# Nanobody replacements against a fibronectin type-III domain-containing protein

The target is a fibronectin type-III domain-containing protein from Flavobacteriaceae.

Target sequence: MKIFKNKFNFLLFSLLLGFVLNSCSSDDDGSIANQAPNNFNVVDVANDADLQLQLSWETATDPEGDAISYQVYLDTQNPPQMAIANNLNATTYSIQTDLQPETTYYWMVIAKDANGNTTQSNIDTFTTRELTTGETLIGKWYFESQAGSPPLSECKKNAFINFTDDFFFQLSNYDEDINGDCTLLNSLNGTYQVIDRFQFEISVNGNTEVWNIQTISSTELVVNYNGIIITFIKEE

Starting nanobody, numbered sequentially along the chain: QVQLVESGGGLVQAGGSLRLSCAASGFTFPPALMAWYRQAPGKEREWVAAIIVDTGETKYADSVKGRFTISRDNAKNTVYLQMNSLKPEDTAVYYCYVYSGLDYWGQGTQVTVSA

In silico complex, binder last:
């Protein structure tokens, strides 16, 4: 049988020379009998993963009953090199900072006993979801063009809309003054909410209006406002 | 729902006067600037006069300075163009324009100045 031949190759070399009949030895010393934690697995993270998630894994047991601590590794390399948590006593860990969207991660857990012996879990992989429309909308967007209108002047392209992560909205309008200097004409402040992936609602001074999103990316927003197509470019 | 309603155009003899008005409504964002443009047959649309809503500052094209006056009703989003000492070369379609993050144009009103 081919399989059985391959299993004998490693034992014949060194150990026979290191024939420590003895030996034994170590076995009878309680201080050196401590073994690494038993093998354990992480709980698989499904693809299309949230950007804020809790990692979990099986309890690693110690053959001698010693306390176990855990260290969590997570990054975009396989095997993962970045420790994101140390000295955990629980078998779960909530990631402290948002993951990057549309990104493949690798992660694993190292269990450590009181004597410093370690056992590594399997390596799990997952890919994160894309940003939601609301998440993509957050930030400052400069007016770039309005379909069917003349090109905007460079001064008017300083005009922007801004959406904050706490649901505030700002519009700032710019044009040239009498001397030809580009100046702020006004600023308007209000609130917004995202209705769905195709719409958001703006409220200014108690007046509310729905805007329709045609396309949105990390760099460009195209909206349809009452039949007017407007293109915005996101601030870098 | 934004609406710009122009009125006050018509036929007038040279040296006469007309007053254009534009009622603007349906804005979520209050207007920052209101203006008049005009387009004569076979020509490009040209700026005539503007008013900055917050300051009341007015600007005029050189061709109309001293003859035309732009004004705004403080209680309404209505802009006016008083046109005095009209000349045949003032004959054009006059367009109301509002700037509020976006460019809004009226349908235009015809002004015809006969010799």
């Amino acid at each position: 049988m081919k399989i059985f031949k391959n299993k004998f190759n490693f034992l014949l070399f060194s150990l026979l020379l290191g024939f420590v009949l003895n030996s034994c030895s170590s076995d009878d010393d309680g201080s050196i009998a401590n073994q690494a934690p038993n093998n354990f697995n992480v709980v698989d993270v499904a693809n299309d993963a949230d950007l804020q998630l809790q990692l979990s894994w099986e309890t690693a047991t110690d053959p001698e009953g010693d306390a176990i601590s855990y260290q969590v590794y997570l990054d975009t390399q396989n095997p993962p090199q970045m420790a994101i948590a140390n000295n955990l006593n629980a078998t779960t860990y909530s990631i402290q900072t948002d993951l990057q969207p549309e990104t493949t991660y690798y992660w694993m857990v190292i269990a450590k006993d009181a004597n410093g012996n370690t056992t590594q879990s399997n390596i799990d992989t997952f890919t994160t979801r894309e940003l939601t429309t609301g998440e993509t909308l957050i930030g400052k967007w400069y007016f770039e063009s309005q379909a069917g209108s003349p090109p905007l002047s460079e001064c008017k392209k300083n005009a922007f809309i801004n959406f904050t992560d706490d649901f505030f909205f700002q519009l700032s309008n710019y044009d040239e003054d009498i001397n030809g200097d580009c100046t702020l004409l006004n600023s308007l402040n209000g609130t917004y909410q995202v209705i769905d992936r195709f719409q958001f609602e703006i409220s200014v001074n108690g007046n509310t209006e729905v805007w329709n999103i045609q396309t949105i990316s990390s760099t460009e927003l195209v909206v349809n406002y009452n039949g007017i197509i407007i293109t915005f470019i996101k601030e870098e | 729902q934004v609406q710009l309603v122009e009125s006050g155009g018509g036929l007038v003899q040279a040296g006469g006067s007309l007053r254009l008005s534009c009622a603007a409504s349906g804005f979520t964002f209050p207007p920052a600037l209101m203006a008049w443009y005009r387009q004569a047959p076979g020509k490009e649309r040209e700026w005539v006069a503007a008013i900055i809503v917050d300051t009341g500052e007015t600007k005029y094209a050189d061709s109309v300075k001293g003859r035309f006056t732009i004004s705004r009703d403080n209680a309404k989003n209505t802009v006016y163009l008083q046109m005095n000492s009209l000349k045949p070369e003032d004959t054009a379609v006059y367009y109301c324009y509002v700037y509020s993050g976006l460019d809004y144009w009226g349908q235009g009103t015809q002004v015809t100045v006969s010799a």

All structures here are computed models, and the binding outcomes drawn from them are predictions, not measurements.

## Round 1: Y97H

When Y97H is introduced into the starting nanobody, predicted binding improves greatly. In the binder's CDR3, Y97 hydrogen-bonds to target K156, whereas the smaller histidine only grazes that lysine. The contacts do not explain the gain. Y97H is carried forward into the parent sequence, the best design so far.

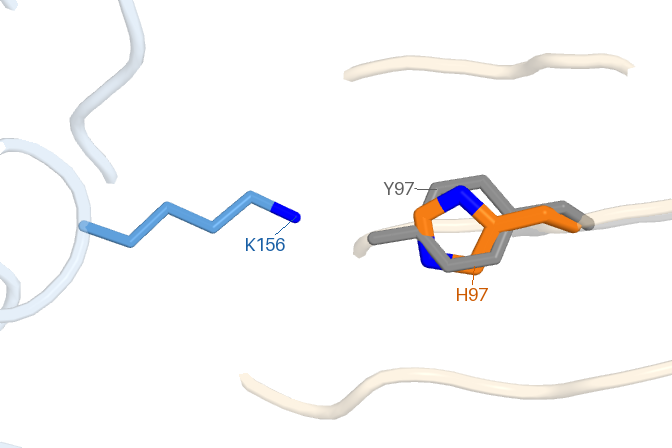
Y97H beside target K156, with the old side chain in gray, the new one in orange and the target in blue. Dashes in these pictures mark polar contacts in a single prediction; a bond that most other predictions lack is treated as absent in the text.

## Round 2: Y99D

The prediction is that Y99D weakens binding severely. In CDR3, Y99 lies against target K156, N173 and L185 and hydrogen-bonds to N173 and the Y174 backbone. Aspartate keeps the N173 bond and forms a salt bridge with K156, but loses L185 and Y174 and sits near the like charge of target D175. Contacts also shift in CDR1 and CDR2. The new ion pair probably cannot repay the repulsion and lost packing, and Y99 stays.

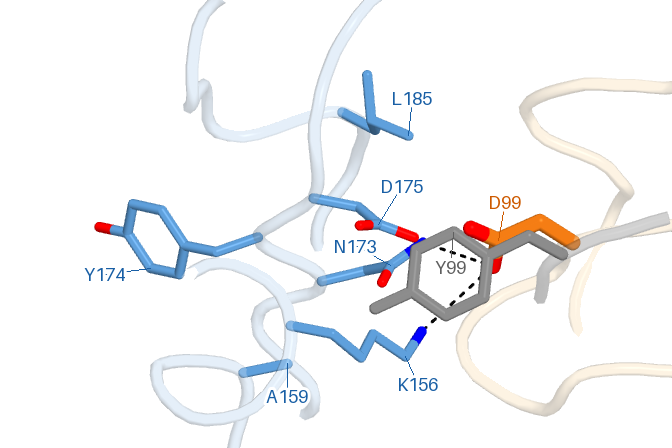
Y99D among target K156, N173, Y174, D175 and L185.

## Round 3: Y99H

With Y99H, the binder is predicted to grip the target far less well than the parent sequence does. The variant has no reliable placement, so its contacts cannot be read. Histidine is aromatic but shorter and more polar than tyrosine, and may neither cover target L185 well nor reach the Y174 backbone. The replacement is dropped.

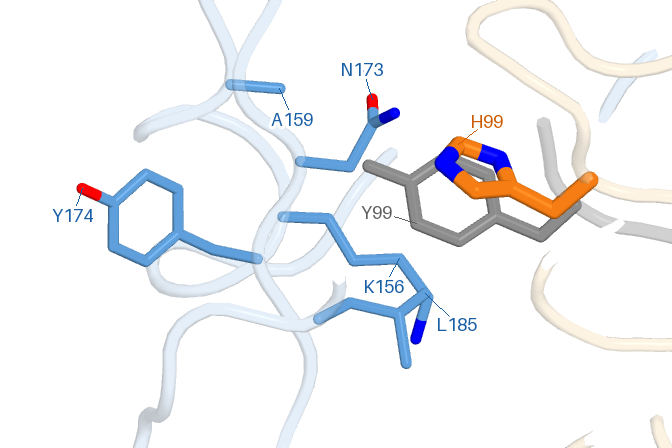
Y99H with target K156, N173, Y174 and L185.

## Round 4: F29L

In mutant F29L, modelled binding is essentially preserved. F29 of CDR1 sits in a hydrophobic patch formed by target F169, L171, L188, I202, V204 and W211. Leucine loses L188 and V204 but reaches the rest, which suggests that the patch accepts a sizeable nonpolar side chain without a ring. With no clear gain, the parent sequence keeps F29.

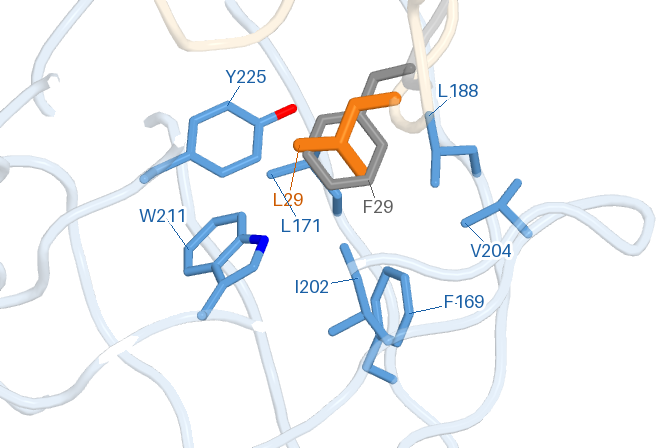
F29L against target F169, L171, L188, I202, V204 and W211.

## Round 5: T28V

The binder bearing T28V performs much like the parent sequence in the predictions. T28 of CDR1 touches and hydrogen-bonds to target E209. Valine gives up the bond, keeps the contact and also meets target I202 and V204. Elsewhere, binder K59 and Y99 lose their packing against target I178 and K156, respectively. Gains and losses seem to cancel, and T28 stays.

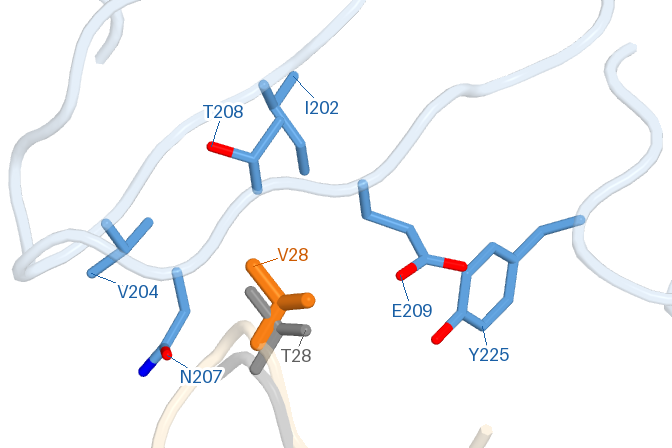
T28V near target I202, V204 and E209.

## Round 6: D103K

D103K is worth a look, because it sharply impairs predicted binding. D103 of CDR3 forms a salt bridge with target K156, and its backbone hydrogen-bonds to target Q146. The lysine variant yields no trustworthy complex. A positive charge so near K156 plausibly brings repulsion, although that does not show that an acid is required here. The parent sequence is unchanged.

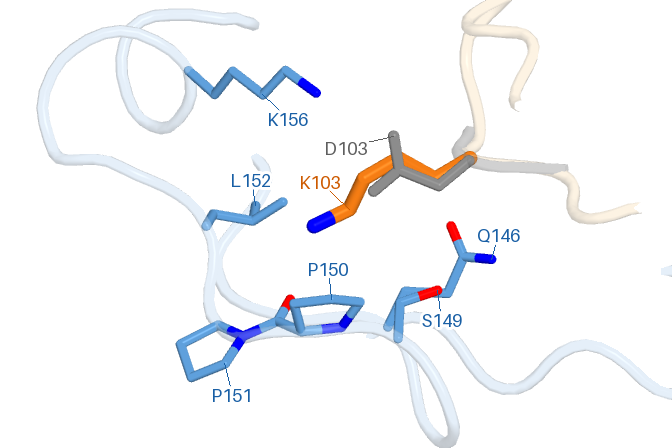
D103K laid onto the pose of the parent sequence, with target Q146, S149, L152 and K156.

## Round 7: A32S

When A32S enters the parent sequence, computed binding declines. A32 of CDR1 rests against target N173 and L185, and serine trades that packing for a hydrogen bond to N173. Elsewhere, binder K59 gains a salt bridge with target D175 and binder L102 reaches target W211, while D103 loses its salt bridge. A hydroxyl may suit the surface of L185 poorly, though these other shifts blur the cause. A32 stays.

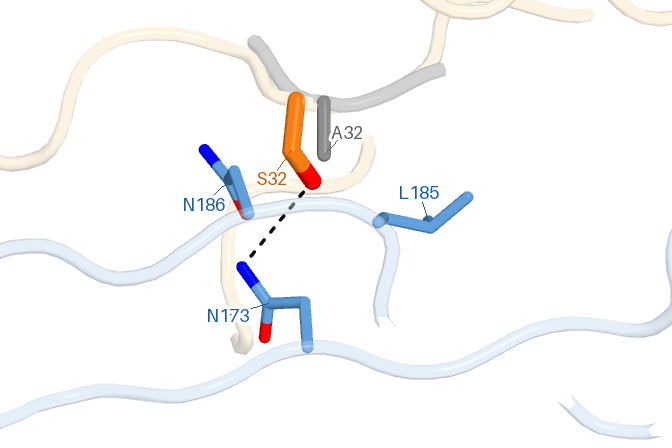
A32S beside target N173, L185 and N186.

## Round 8: D54P

The expectation is that D54P weakens binding. At this CDR2 position, aspartate and proline both merely brush target L185 and N186, so the contacts offer no explanation. Proline restricts the backbone and removes an amide hydrogen, which might disturb the loop. D54 is retained.

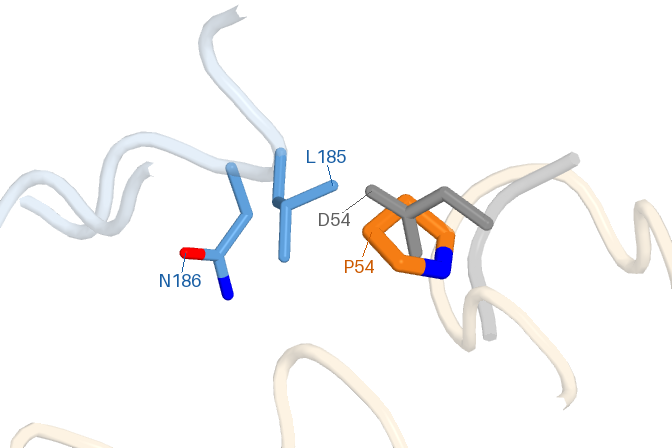
D54P near target L185 and N186.

## Round 9: L102D

With L102D, the binder's modelled grip is far worse. L102 of CDR3 nestles against target Q146, Y225 and I230, while the aspartate variant cannot be placed with confidence. A carboxylate is costly to remove from water, and this largely nonpolar surface probably offers little in return. The parent sequence keeps L102.

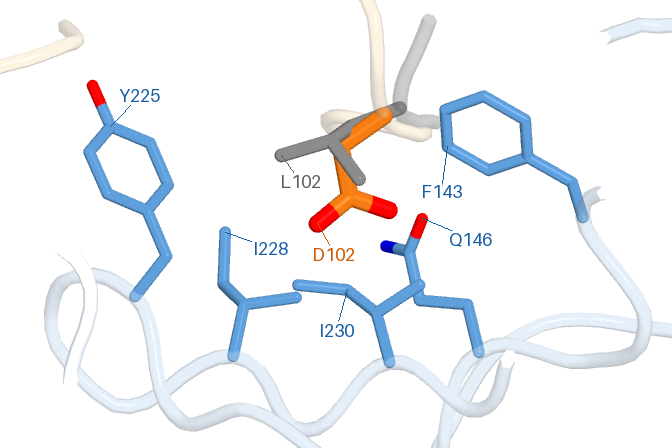
L102D laid onto the pose of the parent sequence, with target F143, Q146, Y225 and I230.

## Round 10: K59T

In mutant K59T, predicted binding is greatly diminished. K59 of CDR2 hydrogen-bonds to the backbone of target E176 and lies along target I178. No dependable pose emerges with threonine, which is likely too short to reach that backbone. K59 stays.

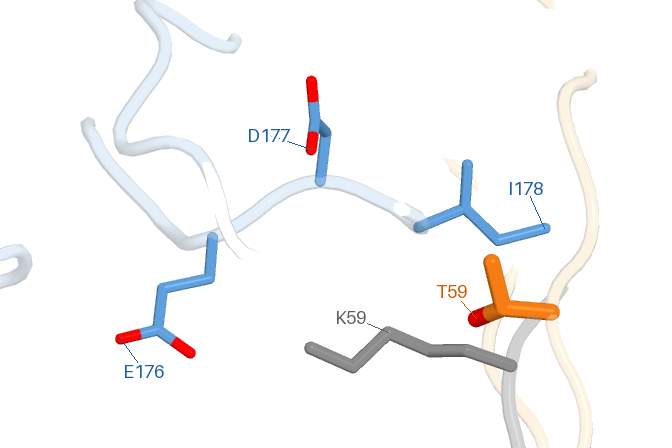
K59T with target E176, D177 and I178.

## Round 11: S100A

The binder bearing S100A is predicted to outperform the parent sequence. S100 of CDR3 makes only glancing contact with target N173, and alanine has no persistent target contact, so direct interactions do not account for the gain. An effect on loop shape is one possibility. The parent sequence now carries Y97H and S100A.

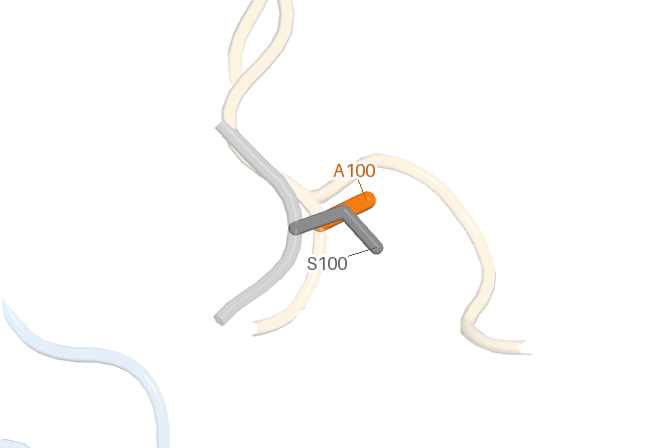
S100A, with no target residue close enough to be drawn.

## Round 12: Y104R

Y104R deserves a note, because it severely impairs computed binding. Y104 of CDR3 leans on target Y225 and I228, and the arginine variant finds no convincing placement. A flexible, charged side chain is presumably a poor substitute for a ring against these hydrophobic neighbours. Y104 is kept.

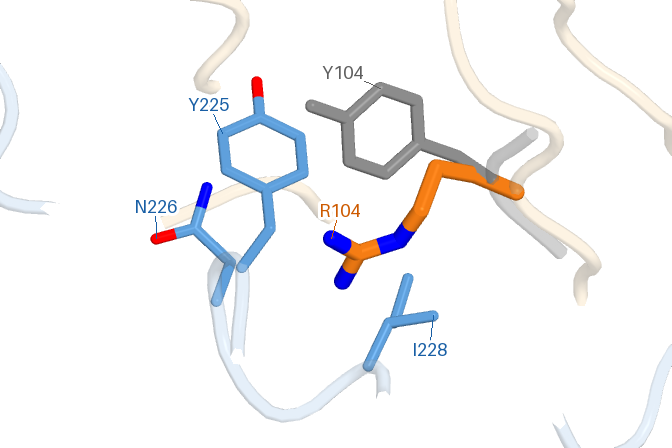
Y104R beside target Y225, N226 and I228.

## Round 13: Y99V

When Y99V is introduced into the parent sequence, predicted binding declines. Valine still touches target N173 and L185, but loses the tyrosine's contact with K156 and its bond to the Y174 backbone. Among other shifts, binder F29 slips off target F169 and L171, while binder R45 meets target P150. Retained nonpolar contact with L185 may be why this setback is milder than those with aspartate or histidine. Y99 stays.

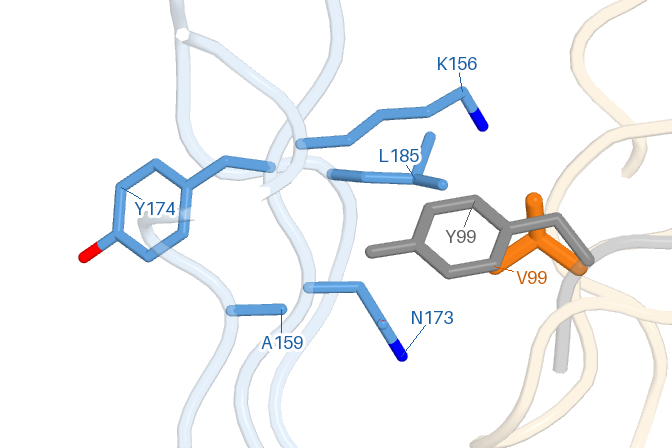
Y99V among target K156, N173, Y174 and L185.

## Round 14: D103L

The prediction is that D103L strengthens binding. Leucine forfeits the salt bridge with target K156, keeps the backbone hydrogen bond to target Q146, and settles against F143 and Q146. Binder L102 exchanges target F143 for W211, while binder T28 and Y104 lose target V204 and I228, respectively. Nonpolar packing appears to be worth more here than the ion pair. D103L joins Y97H and S100A in the parent sequence.

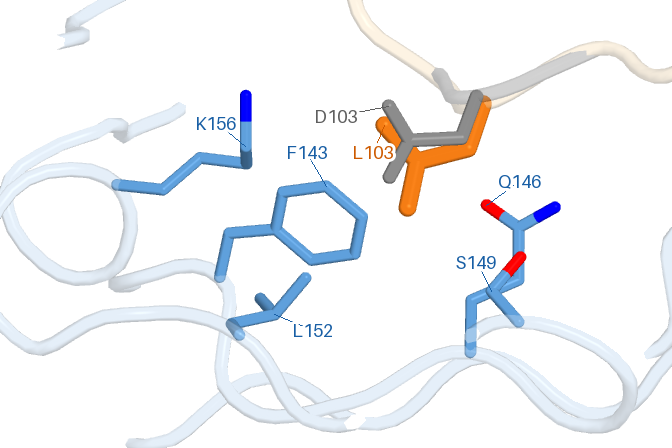
D103L with target F143, Q146, L152 and K156.

## Round 15: L103A

With L103A, the binder is expected to hold the target far more weakly. L103 covers target F143 and Q146, whereas the alanine variant has no credible modelled complex. Alanine could in principle make the same backbone bond, so leucine's benefit probably comes from its bulk and not simply from removing a charge. L103 stays.

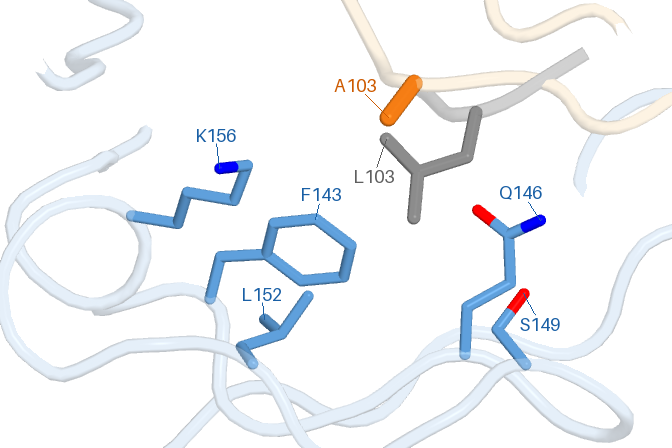
L103A with target F143, Q146, L152 and K156.

## The design with Y97H, S100A and D103L

The best design overall carries these three replacements. It is predicted to bind far better than the starting nanobody, and its interface is modelled with confidence.

Final sequence: QVQLVESGGGLVQAGGSLRLSCAASGFTFPPALMAWYRQAPGKEREWVAAIIVDTGETKYADSVKGRFTISRDNAKNTVYLQMNSLKPEDTAVYYCHVYAGLLYWGQGTQVTVSA

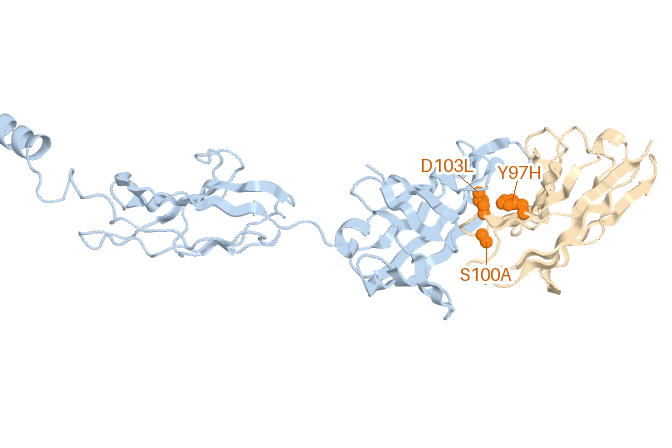
The whole final complex, with the target in pale blue, the binder in pale orange and the side chains from Y97H, S100A and D103L as orange spheres.

## What the predictions favor

The predictions favor substantial hydrophobic side chains on the target's strands. Binder position 29 takes phenylalanine or leucine against target F169, L171, I202 and W211. In CDR3, L102 covers target W211, Y225 and I230, and L103 covers target F143 and Q146. Binder A32, L33, I52 and Y99 gather around target L185.

The favored polar contacts largely involve a backbone: binder Y99 bonds to that of target Y174, binder K59 to that of target E176, and the backbones of binder G101 and L103 to target N173 and Q146. Tyrosine is the best residue tried at 99, and lysine is much preferred to threonine at 59, while position 28 accepts threonine or valine. Binder H97 and A100 are favored for reasons the contacts leave open.

On the binder, the predictions argue against aspartate at 99 or 102, lysine at 103, arginine at 104, serine at 32 and proline at 54. They also disfavor shrinking Y99 to histidine or valine, or L103 to alanine. A salt bridge to target K156 is a poor guide by itself, since predicted binding falls when Y99D gains one and rises when D103L trades one for packing.